Client: The target is ATP synthase F0F1 subunit epsilon: MKIKIVTPYKIVEFNNAKLIVFKTVEGEMGVLDKRAPIITKLAISDVRIQTEEGEEKLKVIDGFLHCDGNSNVVILTEEVGKPEEFDPHKFRKEE

My starting antibody Fv, numbered sequentially along each chain, is: VH: QVQLVQSGAEVKKPGASVKVSCKASGYTSTIYLLSWVRQAPGQGLEWMGWILVGSGITSYNQKLQGRVTMTTDTSTSTAYMELRSLRSDDTAVYYCARGRRDDRASFYYWGQGTLVTVSS VL: DIVMTQSPDSLAVSLGERATINCKSSQSLLSYLPKRNLLTWYQQKPGQPPKLLIYWGSRRASGVPDRFSGSGSGTDFTLTISSLQAEDVAVYYCQSSKNFRVTFGQGTKLEIK

Predicted structure:
């Protein structure tokens, strides 16, 4: 499964992902494989991506996720980075 | 060099629809944002929306709510903007525009523009 | 939505003199990682599409003369033409792309005095 995280100024890629877990405005969701195509709105949250080398966690700031059903996932977000790079009081999800 | 070539001028009546095309050339396809921007005679620039080419994610200007649809055909490297229920104040030059790989937020490449005239 | 306000609406400047155009956004245009000002300047001449001059608030696009410079950060930005040339007569627009939405300023018409 290929994952591309697209911001206005960069792309972060994972070419061999097995699972992506993310939070929508309606709850947490996971994509394991190329089953059903979906487009969904992302909450401000940590996305977890599992690869052969282990799990990577990235924070995203709003956006959209598109899974095409053919092992391609695209996330469009304003910001992406390691969770520790973000001020937790500045980028809190709405409750 | 990236070039954006748009379809020709159109004259429409109120209530009709228009579909403007924008063909990209100059390099292999990548993921990029393609925006549509219009400019009424003597007026400023108005952003209509964008489509993320490669995935089909869109975002539209709320003022155009329900009247605009943006699509792409990757086999021909062509994007389309359709504006429905045309009114006389939709008379404008319509541009497609896009950024670079490392800066998707700035419109480095612009189409030549397509004049759409809506006359009663 | 972010409101982009340019000042002045029109400006007349003598050849060789400095021209200054201001752009103010209703929200900070500073991205987080890396910190970038998501602010772009365009020049538009009659009958032509806009031409990108400055991106990220201060970076000059390829082929843009060095008399054009951008400055500012956050909400307040300035386009400066250090020595006005006749070919600089145009309308100038600032643009935000913050929040996945594009907003243009209303434009500033620059003329020779």

Consultant: Every structure and binding effect here comes from prediction rather than laboratory measurement.

Client: Rate heavy I31W with light L33E as positive, negative or null for affinity.

Consultant: Strongly negative, the predictions say. In the starting design, heavy Ile31 rests on target Val74, while light Leu33 lies against target Glu85 and Phe86, its backbone hydrogen-bonding to Glu79. The variant has no reliable pose. Tryptophan may be too bulky, or glutamate repelled by its acidic neighbours, but the two cannot be separated.

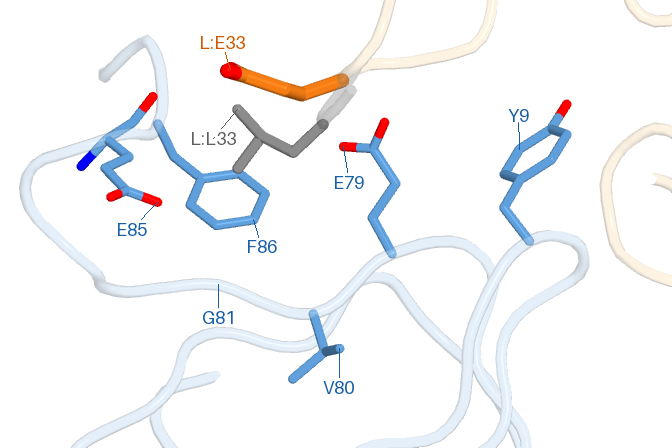
Light L33E near target Glu79, Glu85 and Phe86, with the old side chain gray, the new one orange and target residues blue. In every panel, a dashed line is a polar contact in that particular model; the discussion ignores those that don't recur across predictions.

Client: Following heavy G56L, how does the binder compare with the starting design?

Consultant: It is predicted to bind better. This CDR-H2 glycine has no steady contact, whereas leucine reaches target Ile39 and His66, probably adding useful hydrophobic burial. A backbone hydrogen bond to His66 also shifts from heavy Ser55 to Leu56. This variant becomes the template, the best design so far and the base for further substitutions.

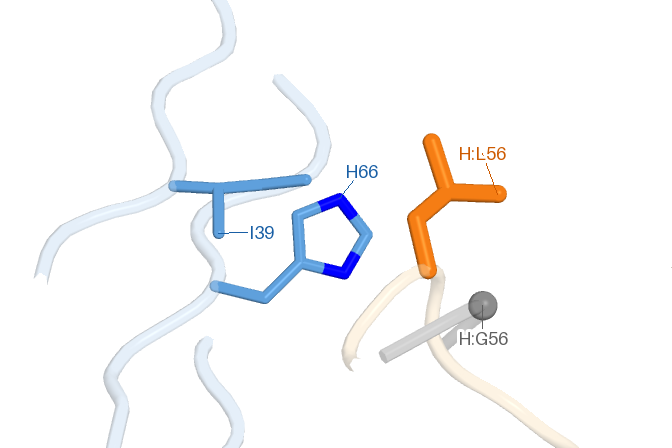
Heavy G56L beside target Ile39 and His66.

Client: Judge heavy D102S: does binding drop?

Consultant: No, predicted binding holds steady. Both side chains only graze target Pro8 and Tyr9 from CDR-H3, so the charge seems to matter little. Light Tyr32 gains a hydrogen bond to the backbone of target Asp87 without evident benefit. The template stays.

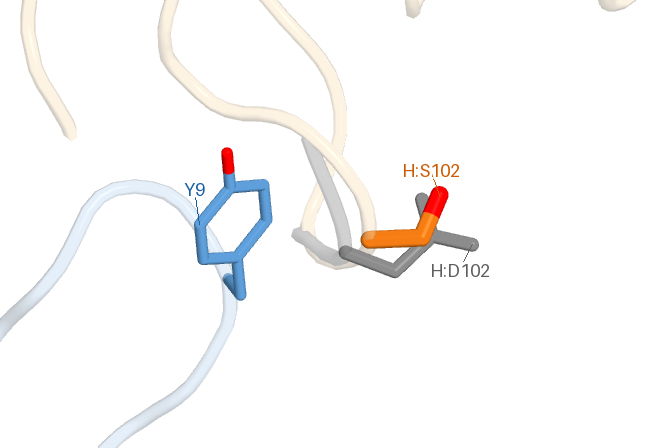
Heavy D102S near target Tyr9.

Client: What happens to affinity with light F100G?

Consultant: Predicted affinity falls. The CDR-L3 phenylalanine covers target Leu76, Thr77 and Glu78. Glycine offers only a backbone hydrogen bond to Glu78, apparently a poor exchange for the ring's packing, so Phe100 stays.

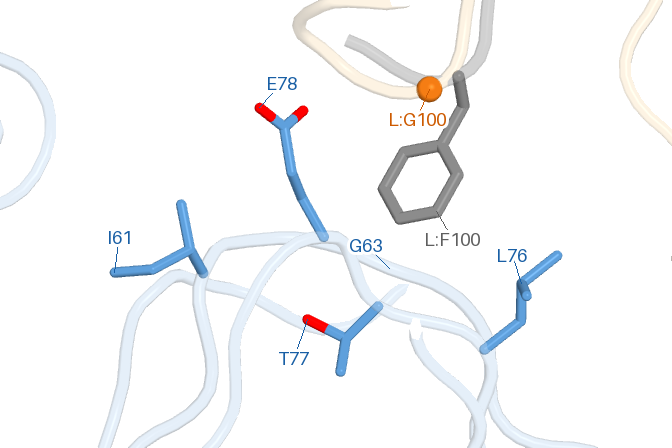
Light F100G by target Leu76, Thr77 and Glu78.

Client: Does heavy T58K with light R59T improve or worsen binding?

Consultant: Neither; it looks neutral in the predictions. These CDR-H2 and CDR-L2 positions have no lasting target contact before or after, which probably explains the indifference. Neither substitution is kept.

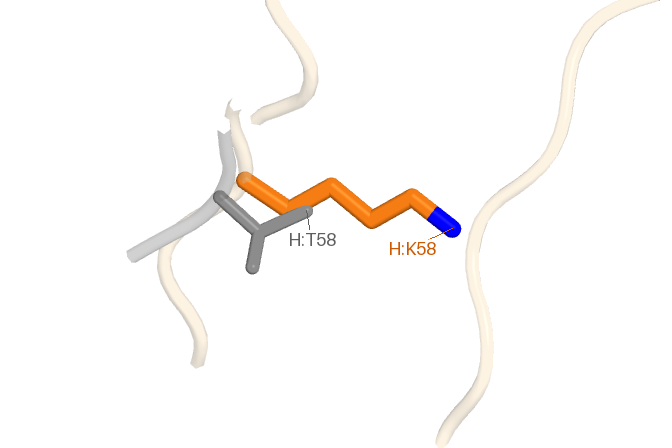
Heavy T58K, with no target residue close enough to draw.

Client: For my report, what is the expected effect of heavy S55A with heavy D102R?

Consultant: It is expected to diminish binding. Heavy Ser55 hydrogen-bonds to target His66 and touches Val74; alanine touches both but cannot make that side-chain bond. Heavy Arg102, like the aspartate, merely brushes target Pro8 and Tyr9. Either the missing hydroxyl or the reversed charge could be responsible, and both substitutions are dropped.

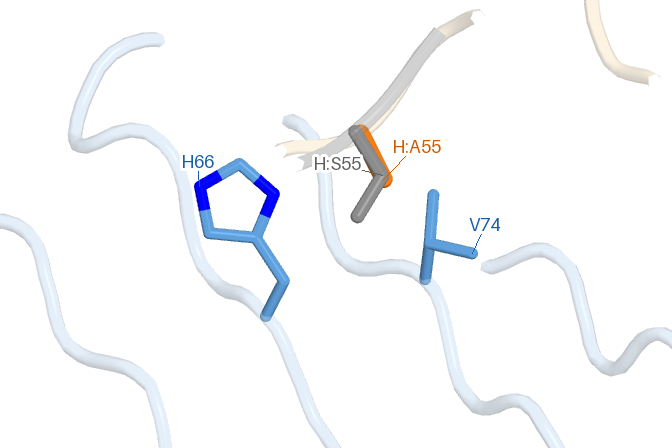
Heavy S55A beside target His66 and Val74.

Client: How do you rate heavy S55D with heavy I57F?

Consultant: Negative for affinity, by prediction. Heavy Asp55 keeps serine's contacts, and heavy Phe57 meets target Phe64, His66 and Leu76 as isoleucine does. The losses lie elsewhere: heavy Trp50 leaves target Phe64, heavy Leu56 loses its bond to His66, and heavy Arg104 leaves Val6. The added bulk or charge may unsettle the fit. The template stands.

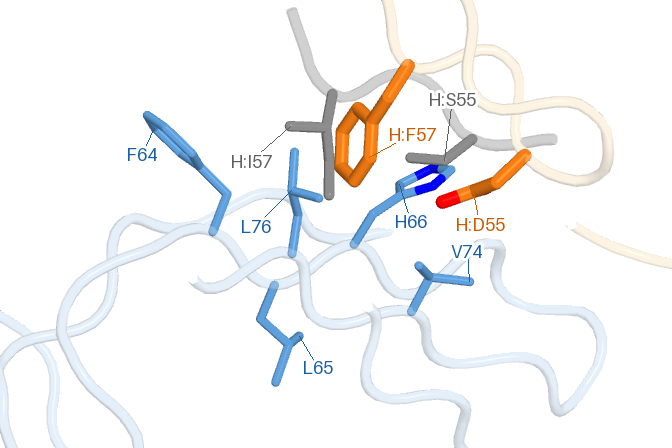
Heavy I57F and S55D by target Phe64, His66, Val74 and Leu76.

Client: Following heavy R101Y with light Y32S, how does binding compare with the template's?

Consultant: It is predicted to be comparable. Heavy position 101 stays marginal, near target Tyr9. In CDR-L1, Ser32 trades tyrosine's packing against target Glu79 and Lys90 for Phe91, while light Phe100 picks up target Asp62. The backbone bond from light position 32 to Glu79 survives and may matter more than the ring. Neither substitution is adopted.

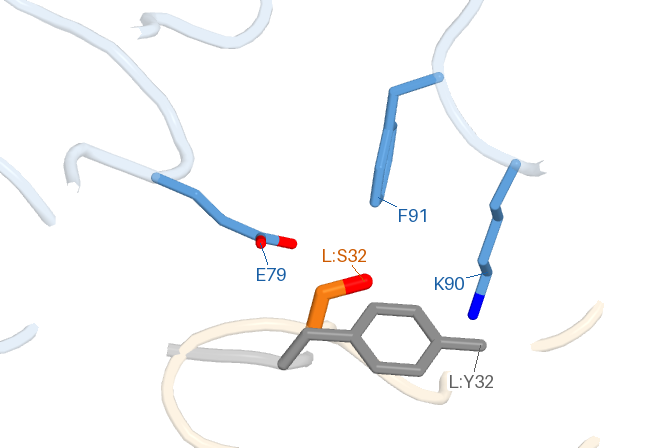
Light Y32S near target Glu79, Lys90 and Phe91.

Client: Judge heavy S55T with light F100Y: does binding drop?

Consultant: No, it is predicted to climb. Light Tyr100 keeps the ring against target Leu76, Thr77 and Glu78, reaches Pro8, and hydrogen-bonds to the Thr77 backbone, presumably through its hydroxyl. Heavy Thr55 rests on target His66 and Val74 without serine's hydrogen bond. Other contacts shift too, including a new bond from light Ser31 to target Tyr9. This variant cannot apportion the credit, and both substitutions enter the template.

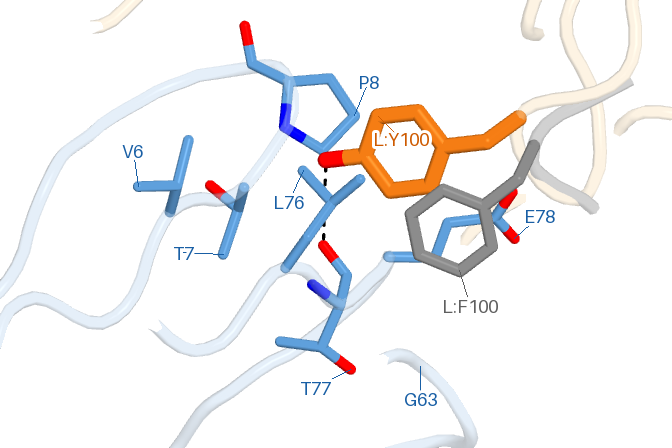
Light F100Y among target Pro8, Leu76, Thr77 and Glu78.

Client: What happens to affinity when light L38Y is introduced?

Consultant: Computed affinity rises. The CDR-L1 leucine touches target Tyr9 and Glu78; tyrosine spans Pro8 and Glu78. Nearby, light Tyr32 gains packing on target Glu79 and Phe86 and a bond to the Asp87 backbone, though light Ser31 and Leu33 lose contacts. The larger ring plausibly seats the loop better, and it is carried forward.

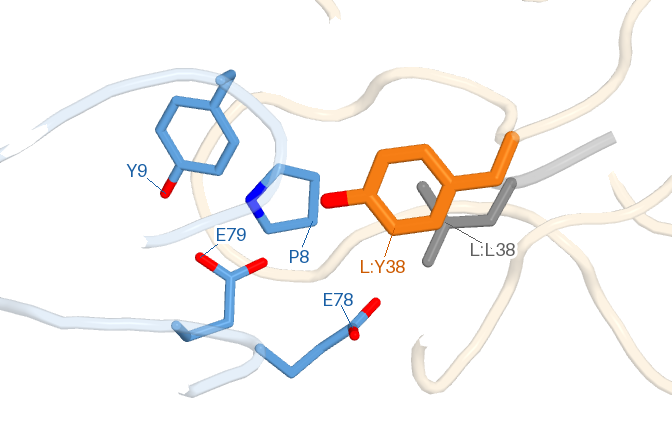
Light L38Y beside target Pro8, Tyr9 and Glu78.

Client: Can you tell me whether heavy I31L with heavy D103F improves or worsens binding?

Consultant: It improves predicted binding. Heavy Asp103 hardly reaches target Pro8, whereas phenylalanine settles onto Val6 and Ile11, a greasy strand surface suited to a ring. Heavy Leu31 keeps target Val74 but gives up Val6, as does heavy Arg104, which shifts its hydrogen bonding on the target backbone around Thr7 and Pro8. The new ring is a tempting explanation, but it is not isolated. Both join the template.

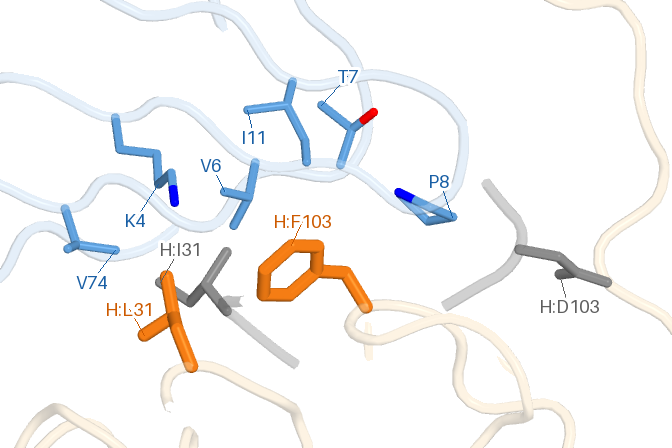
Heavy I31L and D103F by target Val6, Pro8, Ile11 and Val74.

Client: Briefly, what is the expected effect of heavy T55I with heavy F103Q?

Consultant: It is expected to diminish binding sharply. In the template, heavy Thr55 sits on target His66 and Val74, and heavy Phe103 on Val6 and Ile11. No trustworthy pose emerges for the variant, so any cause is conjecture: isoleucine may crowd its site, or polar glutamine may suit the hydrophobic patch poorly. Both are discarded.

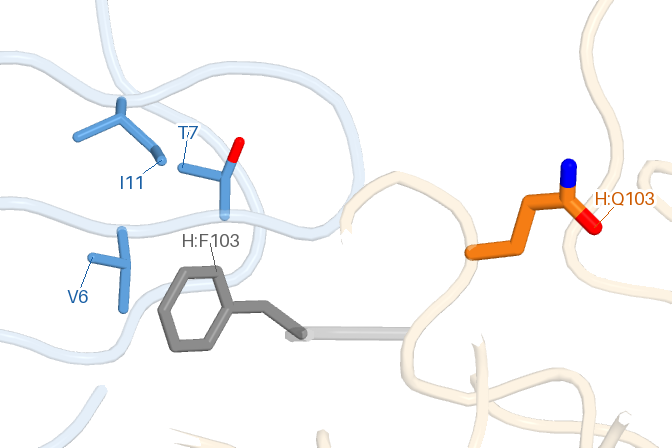
Heavy F103Q laid onto the template's pose, near target Val6, Thr7 and Ile11.

Client: Rate heavy T55S alone.

Consultant: Null for predicted affinity. Serine exchanges threonine's packing on target His66 and Val74 for a hydrogen bond to His66. Heavy Leu56 regains His66, while heavy Leu52 loses target Leu76. The tie suggests that light F100Y supplied the earlier joint gain, though the background now differs. Thr55 remains.

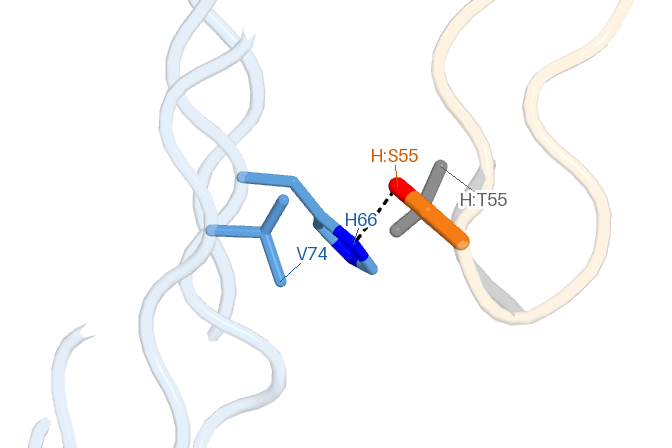
Heavy T55S beside target His66 and Val74.

Client: Following heavy L31Y with light P34R, how does the binder compare?

Consultant: It is predicted to bind far worse than the template. Heavy Tyr31 keeps target Val74 and adds Lys4. Light Pro34 lies against target Tyr9, but arginine loses this and approaches the similarly charged target Arg92. Light Tyr32 also forfeits its bonds to target Glu79 and Asp87. Repulsion and a displaced CDR-L1 are plausible causes, although heavy Tyr31 may contribute. Neither is kept.

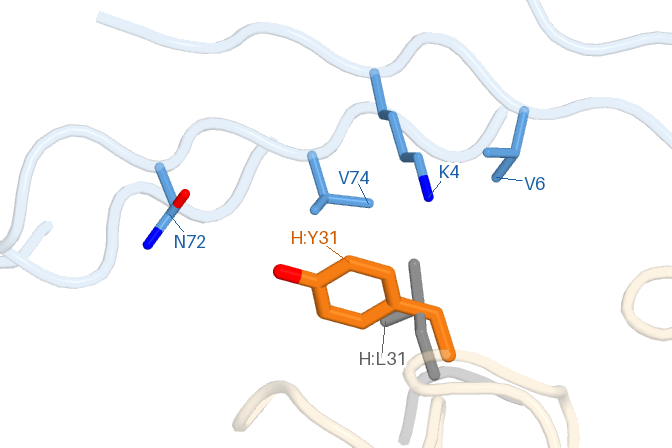
Heavy L31Y near target Lys4, Val6 and Val74.

Client: Judge light N99D: does binding drop?

Consultant: Yes, it is predicted to drop. The CDR-L3 backbone still hydrogen-bonds to target Glu78, but aspartate puts a negative charge near both Glu78 and Asp62. With the shape almost unchanged, repulsion is the likely cause. Asn99 stays.

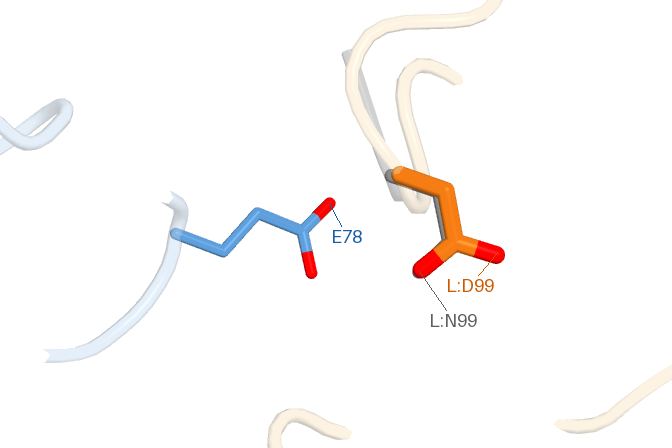
Light N99D beside target Glu78.

Client: What happens to affinity with heavy L52M?

Consultant: Modelled affinity falls. The CDR-H2 leucine touches target Leu76, and methionine extends to Val6 and Val74 as well. Yet heavy Arg104 loses its bond to the target Pro8 backbone, and light Tyr100 leaves Glu78. The longer side chain may disturb its neighbours more than it helps, so leucine is retained.

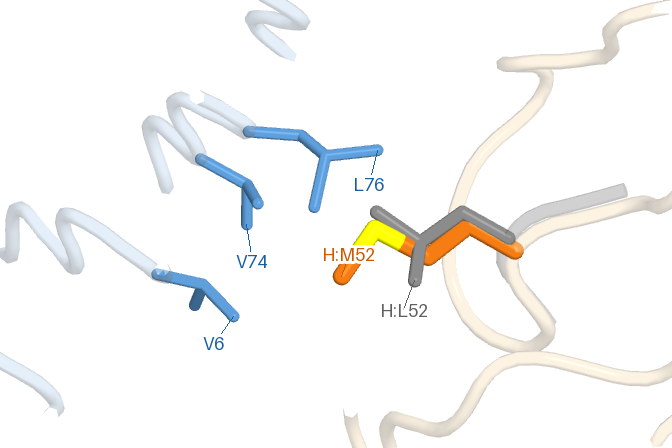
Heavy L52M among target Val6, Val74 and Leu76.

Client: Does heavy L56R with heavy F103V improve or worsen binding?

Consultant: It worsens predicted binding. Heavy Arg56 bonds to target His66 through its backbone but abandons leucine's contact with Ile39. Heavy Val103 only skims target Pro8, losing phenylalanine's hold on Val6 and Ile11, although heavy Arg104 moves onto Val6. Either hydrophobic loss could account for it. The template is unchanged.

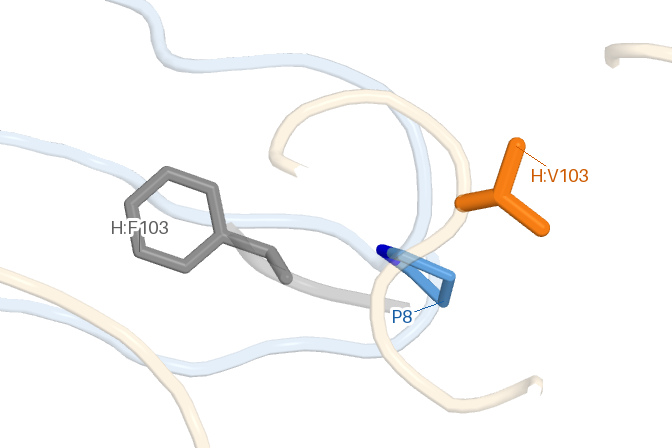
Heavy F103V near target Pro8, with the template laid onto the variant's pose.

Client: Which design is best overall?

Consultant: The current template, with heavy I31L, S55T, G56L and D103F and light L38Y and F100Y. It is predicted to bind far better than the starting design, with a confidently modelled interface: VH: QVQLVQSGAEVKKPGASVKVSCKASGYTSTLYLLSWVRQAPGQGLEWMGWILVGTLITSYNQKLQGRVTMTTDTSTSTAYMELRSLRSDDTAVYYCARGRRDFRASFYYWGQGTLVTVSS VL: DIVMTQSPDSLAVSLGERATINCKSSQSLLSYLPKRNYLTWYQQKPGQPPKLLIYWGSRRASGVPDRFSGSGSGTDFTLTISSLQAEDVAVYYCQSSKNYRVTFGQGTKLEIK

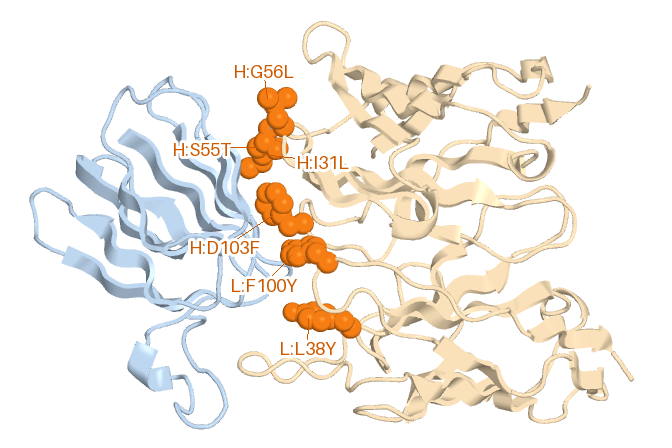
The final complex, with the target pale blue, the binder pale orange and side chains that differ from the start as orange spheres.

Client: What does this target want from a binder?

Consultant: The predictions favor hydrophobic cover over its strands: heavy Phe103 on target Val6 and Ile11, heavy Leu56 on Ile39, heavy Leu31 on Val74, and heavy Trp50, Leu52 and Ile57 across Phe64, His66 and Leu76. Heavy position 55, beside target His66, does equally well with serine or threonine.

Around target Pro8 and Glu78, they favor tyrosines at light positions 38 and 100. Hydrogen bonds complete the modelled interface: heavy Arg104 to the target Pro8 backbone, the light Tyr32 and Leu33 backbones to target Glu79, and the light Asn99 backbone to Glu78.

They disfavor removing the ring at light 100, putting negative charge at light 99, and lengthening heavy 52 to methionine. Paired substitutions warn less conclusively against large aromatics at heavy 31, smaller or polar residues at heavy 103, glutamate at light 33 and arginine at light 34.